# Side chains at a minibinder interface with an EF-hand domain-containing protein

The binder covered a surface made of a strand near the target's C-terminus, a neighbouring helical patch and nearby loops. The strand offered backbone hydrogen bonds, while the helical patch presented aromatic and aliphatic side chains. The target was an EF-hand domain-containing protein from Alphaproteobacteria, possibly just one domain of it.

Target sequence: MALLGKGALLNWGGVLTDSEFDYNLWHSIEHMPERMNVKGFLRAIRCLGLKNTDYKDKYFMMYDVKNKGVLNSKEYLKRLNNPTPWTSSTLSKYVSPSRSICKVIKTKSLTSGICGFFVTIRIFSNNNKADIFTTFSKSLMIKNGILGIHYFKSDKKISDLKTKEKVIRGTQGDKDEIIENAIIIECLDIKKIKTLLLKKLKIKSDKNLKINYYQLQHVIELN

Starting minibinder, 85 residues: MSYSIILYNPNNDDDGSFIRVEVTYADKNGKKFRRIAGFPTKGPVKVFEPEKVDREELLKILRELAEETKDLSIKYLLKAFEKLS

Here is the predicted structure of the unmutated complex.
Amino acid sequence: MALLGKGALLNWGGVLTDSEFDYNLWHSIEHMPERMNVKGFLRAIRCLGLKNTDYKDKYFMMYDVKNKGVLNSKEYLKRLNNPTPWTSSTLSKYVSPSRSICKVIKTKSLTSGICGFFVTIRIFSNNNKADIFTTFSKSLMIKNGILGIHYFKSDKKISDLKTKEKVIRGTQGDKDEIIENAIIIECLDIKKIKTLLLKKLKIKSDKNLKINYYQLQHVIELN
Amino acid sequence: MSYSIILYNPNNDDDGSFIRVEVTYADKNGKKFRRIAGFPTKGPVKVFEPEKVDREELLKILRELAEETKDLSIKYLLKAFEKLS
Repeated sequence: MALLGKGALLNWGGVLTDSEFDYNLWHSIEHMPERMNVKGFLRAIRCLGLKNTDYKDKYFMMYDVKNKGVLNSKEYLKRLNNPTPWTSSTLSKYVSPSRSICKVIKTKSLTSGICGFFVTIRIFSNNNKADIFTTFSKSLMIKNGILGIHYFKSDKKISDLKTKEKVIRGTQGDKDEIIENAIIIECLDIKKIKTLLLKKLKIKSDKNLKINYYQLQHVIELN
Repeated sequence: MSYSIILYNPNNDDDGSFIRVEVTYADKNGKKFRRIAGFPTKGPVKVFEPEKVDREELLKILRELAEETKDLSIKYLLKAFEKLS
């Protein structure tokens, strides 16, 4: 997919397993439409972790915004400080939240359409992983069925802002994880990309890098 | 503005068999959106493109698809449009 803006909100995590159905209803019916009505929100995406994904990583959510300043705006922060009763109830059941407000650093797309599968690479070190983006974007996209690759940098100052939603999201005892960078890969063949990362490129999860595999579940975008 | 719905299968493999239901609509303020639900499938899927439908036709199609597939992503899409008035 083409990114619609220069900023993004990137969220990973899970919910208490007995609350998962209500979480999906809340996110689909109330939360995604509410966010899409904030000035500068352009697209909202929810992805579901593939088979055998740990429940703590089961969801990936991405919001395309005009720029990262939208996510520091008076309008957005007012919403974060005045959650609805349903939002408060749902956020209190979050587990292992990872929430980062990001700038788009590099992006390449072969189509405007959204792929069915997403590979996410979270980066927690100051080491530059721009080589991963360049390696994929240079020559690996078409032959591996990769239709999009996006490289993000976290704004830790904006990501660290204290809000009522951030406090409620910590109810289960987990603090928000904040990334240094992320790489998001959109693909047609998740097995091929897993093999490419692990076997050919020797890229796996460690203390500084976390890889997760998702399928597209739900999208709202401006038309 | 009427609703427009598309059923699309962009790829078919063991883990990658994936269908999209796309609904184009306008909200009460005339702001235009596209809403997409995705679900996995193991078999061939008929492409289905009713160019324009009213709300009652849209809900009928989504209910039938939710019942046939038993898919939660389609159920969440249906629930979202049942709430939208």

The binder's third strand paired with the target between Q217 and N223, and its second helix lay against the target's F21, N24, L25 and I29. Every structure here was computed, and the binding outcomes were judged from those modelled interfaces rather than measured. Each design was built on and compared with the best so far, called the current lead. Substitutions always refer to the binder.

## K32S

K32S left predicted affinity about the same, and the starting design remained the current lead. In the third strand, serine kept the backbone pairing with the target's N223 and replaced lysine's packing there with a hydrogen bond. Binder K79 lost touch with the target's I29. The lysine side chain appeared dispensable.

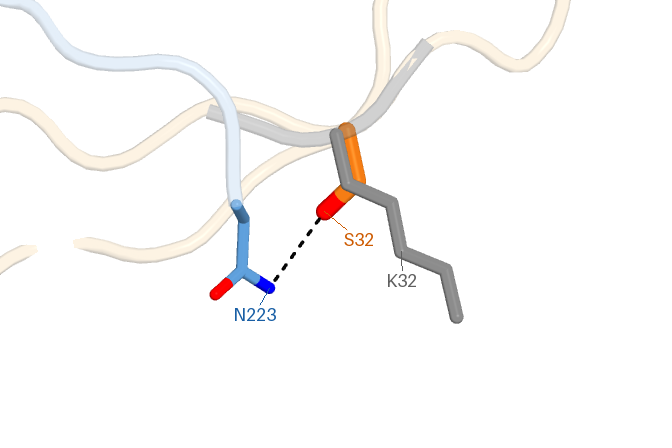
K32S beside the target's N223, with the old side chain gray, the new one orange and target residues blue. Only one of the repeated predictions is pictured each time, with dashes for its possible hydrogen bonds; some don't hold up in repeat predictions, and the text doesn't count them.

## F33L, R34T, R35L and A37Q

With F33L, R34T, R35L and A37Q together, predicted affinity fell sharply. No reliable complex emerged. These third-strand changes removed a ring lying against the target's M36, I220 and L222, a salt bridge to its E221, and arginine's hydrogen bonds to its S28 and H218. They also enlarged an alanine that grazed the target's Q217 and H218. No single substitution could be blamed.

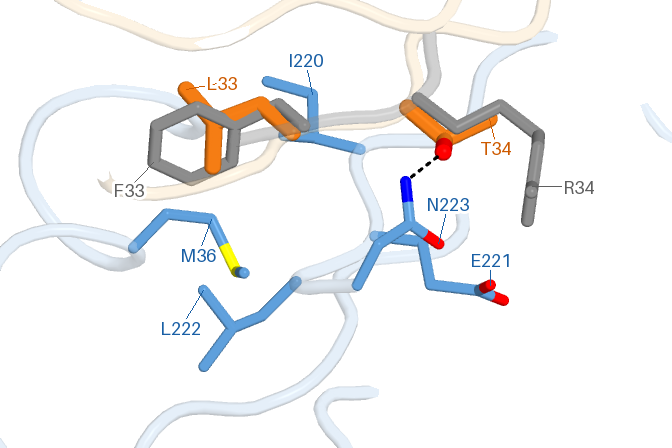
F33L and R34T with the target's M36 and I220 through N223.

## R34P

R34P greatly underperformed the current lead in silico. Binder R34 had paired with the backbone of the target's E221, formed a salt bridge with its side chain and hydrogen-bonded to N223. Proline has neither a charge nor a backbone NH, which probably explained why the binder could not be placed with confidence.

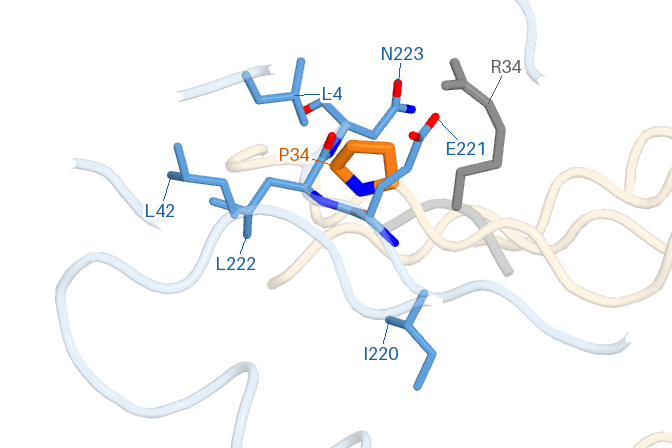
R34P overlaid on the earlier pose, near the target's I220 through N223.

## R34Q

Predicted affinity was lower with R34Q. Glutamine preserved the backbone pairing with the target's E221 but lost the salt bridge and the hydrogen bond to N223, while binder K79 left the target's I29. Comparison with proline suggested that backbone and charged side chain both contributed.

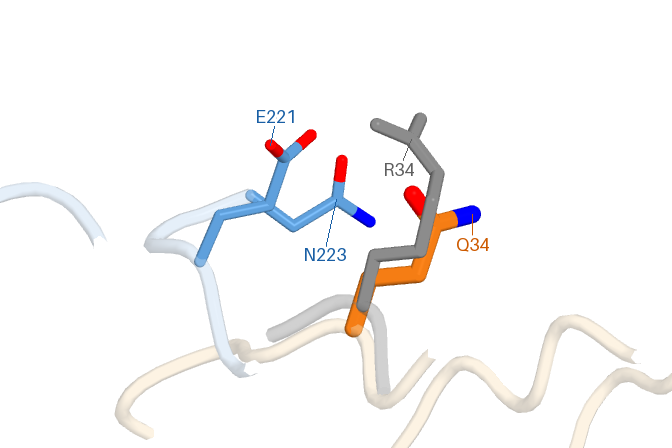
R34Q with the target's E221 and N223.

## I36N

I36N lowered predicted affinity. This third-strand position still paired with the backbone of the target's V219, but polar asparagine no longer packed against the valine, suggesting a need for a hydrophobic partner. Binder S73 gained contact with the target's Q217, while binder F18, G38 and K75 lost contacts with the target's G116, Q217 and F21, respectively.

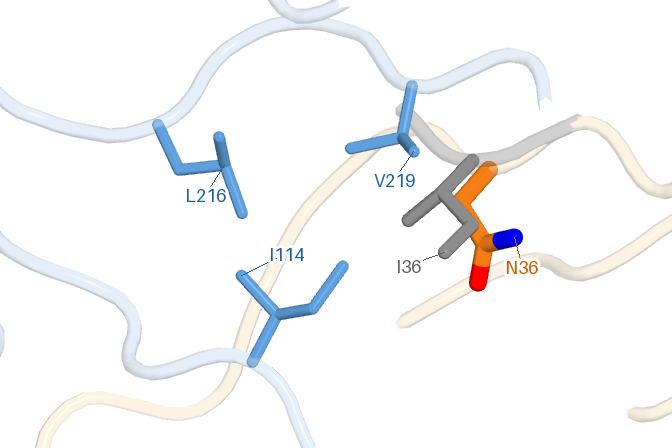
I36N among the target's I114, L216 and V219.

## R35Q

With R35Q, predicted affinity rose, and this design became the current lead. Glutamine kept the hydrogen bond to the target's H218 and contact with I220, but gave up packing on H218 and the bond to S28's backbone. Binder F39 now met the target's L216 and Q217, and binder S73 also reached Q217. Binder F18, F33 and G38 each shed an interaction. A shorter, neutral hydrogen-bonding side chain may have let the interface settle more favorably.

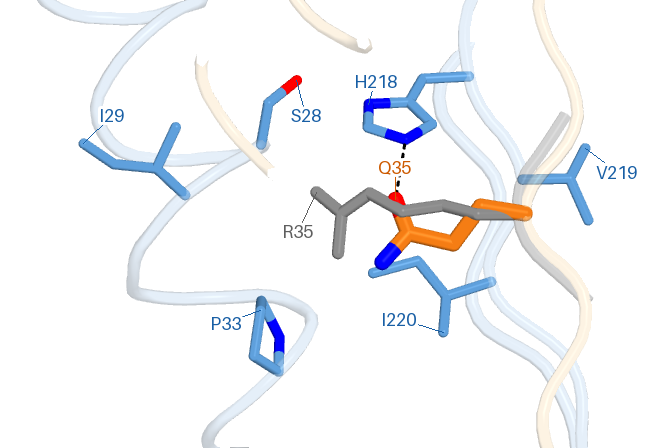
R35Q near the target's S28, I29, H218 and I220.

## R20Q, R34I, Y76F and K79H

Combining R20Q, R34I, Y76F and K79H made predicted affinity far lower. The complex could not be modelled reliably. In the second strand, R20 had hydrogen-bonded to the backbone of the target's I114. In the second helix, Y76 had touched the target's F21, N24 and Q217, and K79 its L25. Losing R34's salt bridge plausibly contributed, but the effects could not be separated.

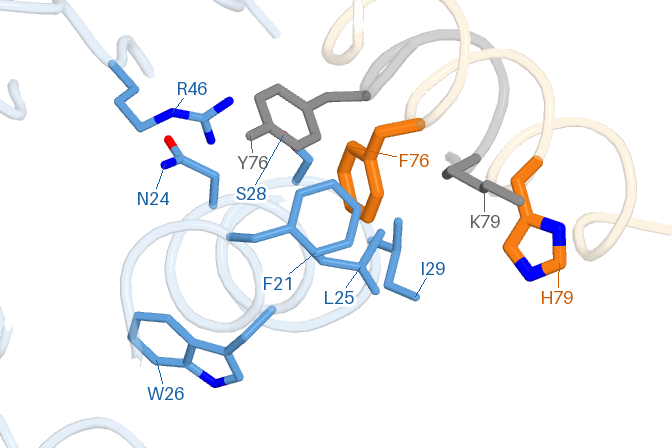
Y76F and K79H overlaid on the earlier pose, near the target's F21, N24, L25 and I29.

## G38K

G38K underperformed in silico. The third-strand glycine had only brushed the target's Q217. Lysine reached the target's G116, and binder L72 met its F21, but binder F39 lost the target's L216 and Q217, and binder S73 stopped packing against Q217. The added side chain may have displaced its neighbours.

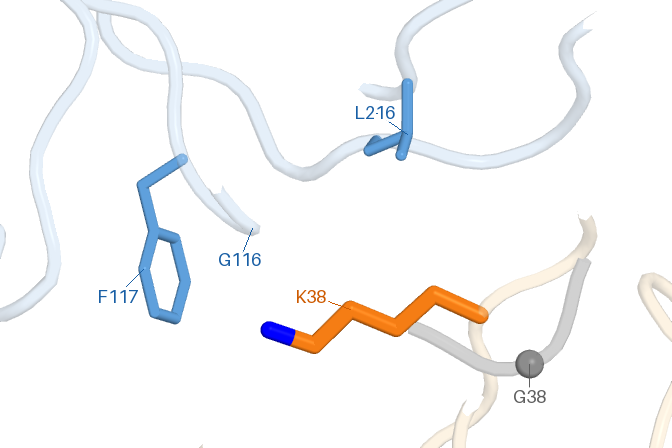
G38K beside the target's G116, F117 and L216.

## K83Y

Predicted affinity fell steeply with K83Y. Near the end of the second helix, tyrosine rested against the target's I29 as lysine had, while binder L77 lost contact with the target's H218. These modest differences did not explain so large a fall.

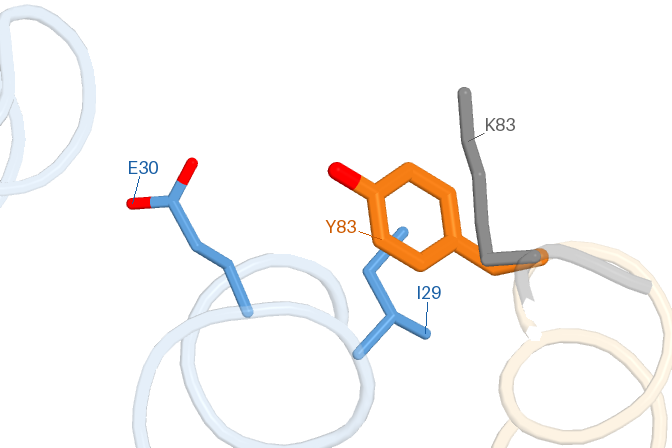
K83Y beside the target's I29 and E30.

## Y76K

Y76K gave much lower predicted affinity. Tyrosine had sat against the target's F21, N24 and Q217, and with lysine no dependable binding arrangement was found. A flexible, charged chain was probably a poor replacement for a broad ring beside the target's phenylalanine.

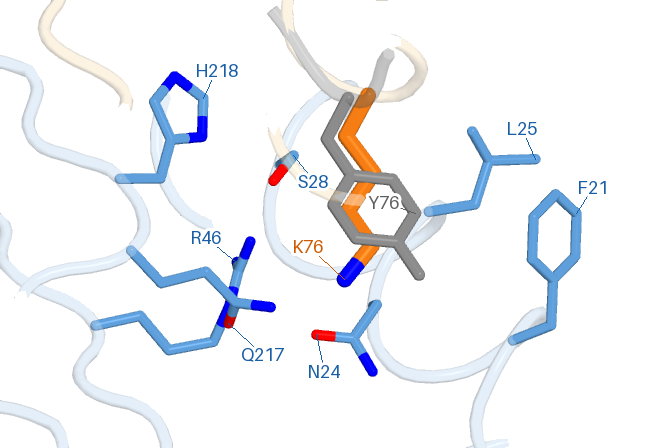
Y76K near the target's F21, N24, L25 and Q217.

## Y76E

Y76E also underperformed by a wide margin in silico. Glutamate removed the same ring from the target's F21 and N24, and the binder's placement was again uncertain. Since opposite charges fared alike, lost aromatic packing was a likelier cause than the sign of the charge.

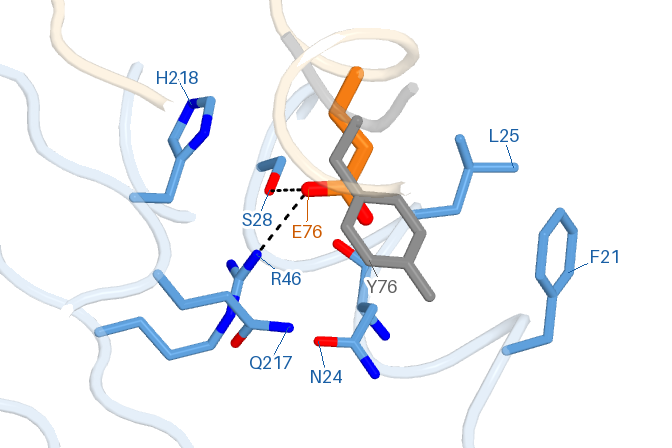
Y76E near the target's F21, N24, R46 and Q217.

## S73V

Under S73V, predicted affinity dropped sharply. This second-helix serine had nestled against the target's Q217 and hydrogen-bonded to its backbone. Valine yielded no trustworthy complex, perhaps because it lacked the hydroxyl and brought a branched side chain into a tight space.

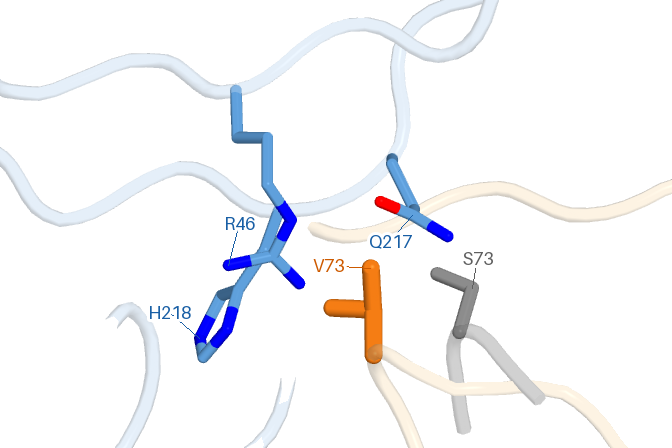
S73V overlaid on the earlier pose, near the target's R46, Q217 and H218.

## G38F

Predicted affinity was far lower for G38F. Phenylalanine touched the target's L216 and Q217 and paired with Q217's backbone, and binder R34 and L72 gained packing. However, binder R20 lost its hydrogen bond to the target's I114, binder I36 its packing against V219, and binder F39 its contact with L216. As with lysine, bulk here seemed to gain local contacts at the expense of others.

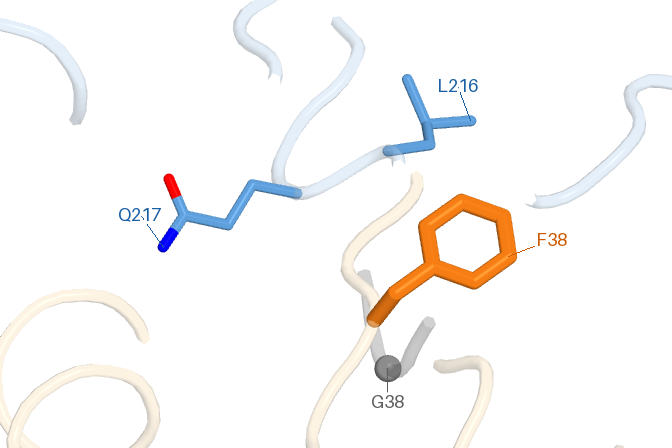
G38F with the target's L216 and Q217.

## N12L, D13E, L77F and K79R

The design with N12L, D13E, L77F and K79R outperformed the current lead in silico and replaced it. In a binder loop, L12 now grazed the target's L188, while position 13 still had no steady contact. In the second helix, F77 and R79 kept their predecessors' contacts with the target's H218 and L25, respectively.

Binder F18 gained packing against the target's G116, Q215 and L216. Binder K31 and F33 lost the target's M36, and binder F39 lost L216. An aromatic ring may have suited the histidine, but no substitution could be credited alone.

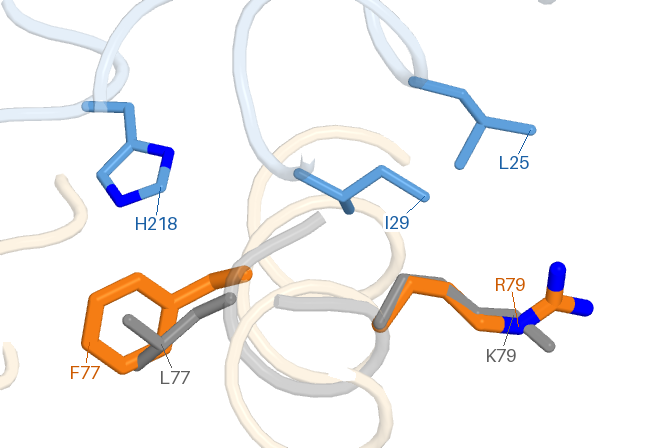
K79R and L77F with the target's L25, I29 and H218.

## D14Q, K32S, R34N and Q35W

Together, D14Q, K32S, R34N and Q35W caused a large fall in predicted affinity. No convincing complex was obtained. Binder D14, in a loop, had no steady contact, and K32S alone had been neutral earlier. Suspicion therefore fell on losing the salt bridge to the target's E221 and on placing bulky tryptophan beside its H218 and I220, though neither substitution was tested alone.

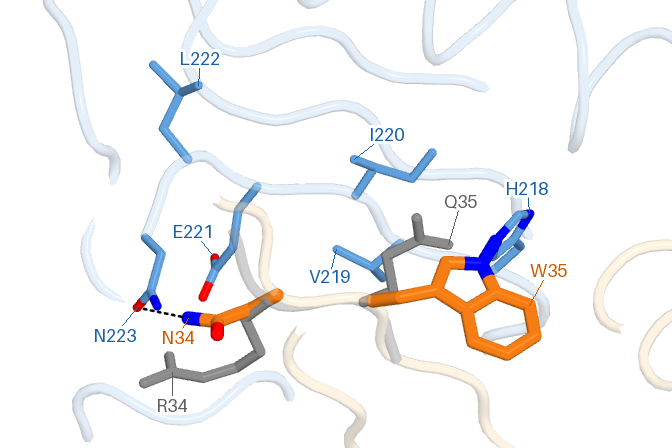
R34N and Q35W along the target's H218 through N223.

## K75Y

Predicted affinity held roughly level with K75Y, so the current lead stayed. In the second helix, tyrosine lay against the target's F21 as lysine had, and binder R79 gained contact with the target's I29. Either an aliphatic stem or a ring apparently served here.

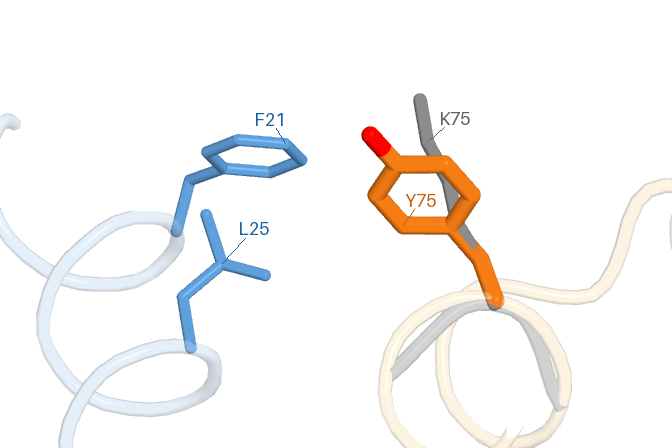
K75Y beside the target's F21 and L25.

## Q35L, S73T, F77Y and R79F

The combination of Q35L, S73T, F77Y and R79F fell far below the current lead in predicted affinity. Its binding arrangement was unresolved. Leucine could not reproduce Q35's hydrogen bond to the target's H218, and threonine kept a hydroxyl but added a branch beside its Q217. The other substitutions altered side chains facing the target's H218 and L25. Any of these might have contributed.

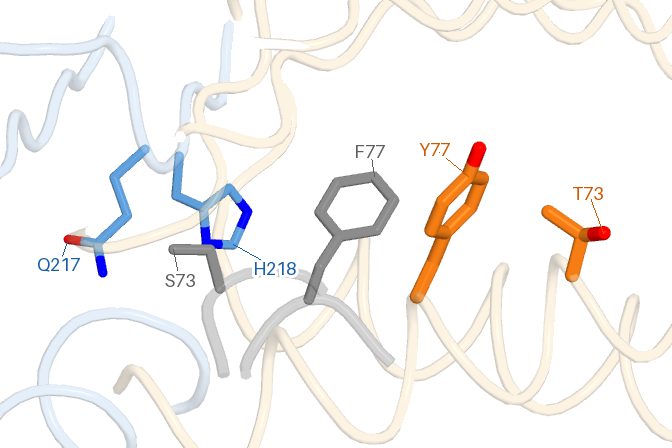
F77Y and S73T overlaid on the earlier pose, near the target's Q217 and H218.

## The final design and the target's preferences

The best design carried R35Q together with N12L, D13E, L77F and K79R. Its predicted affinity was higher than that of the start, and its interface was modelled with confidence.

Final sequence: MSYSIILYNPNLEDDGSFIRVEVTYADKNGKKFRQIAGFPTKGPVKVFEPEKVDREELLKILRELAEETKDLSIKYFLRAFEKLS

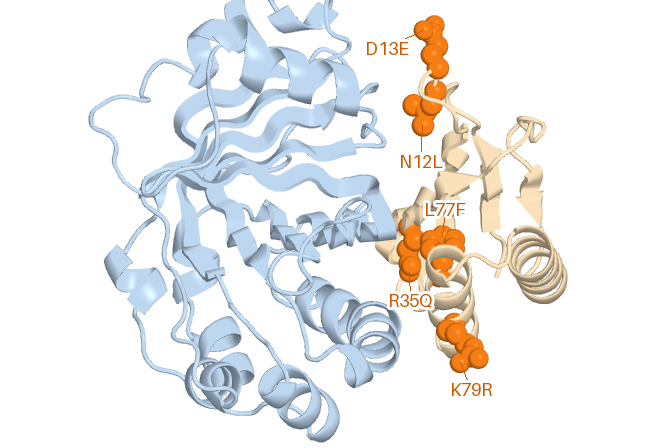
The final complex, with the target pale blue, the binder pale orange and side chains that differ from the start as orange spheres.

The predictions favored a binder strand paired with the target's Q217, V219, E221 and N223. Along it, they favored arginine at 34 for the target's E221, glutamine at 35 for its H218, hydrophobic isoleucine at 36 for its V219, and glycine at 38. In the binder's helix, they favored a small hydroxyl at 73 for the target's Q217, tyrosine at 76 against its F21, N24 and L25, and lysine over tyrosine at 83.

Binder F18, F77 and R79 added packing in the final model, although their individual worth was untested, and positions 32 and 75 tolerated the substitutions tried. The predictions argued against proline or loss of charge at 34, asparagine at 36, bulk at 38, valine at 73 and either charge at 76.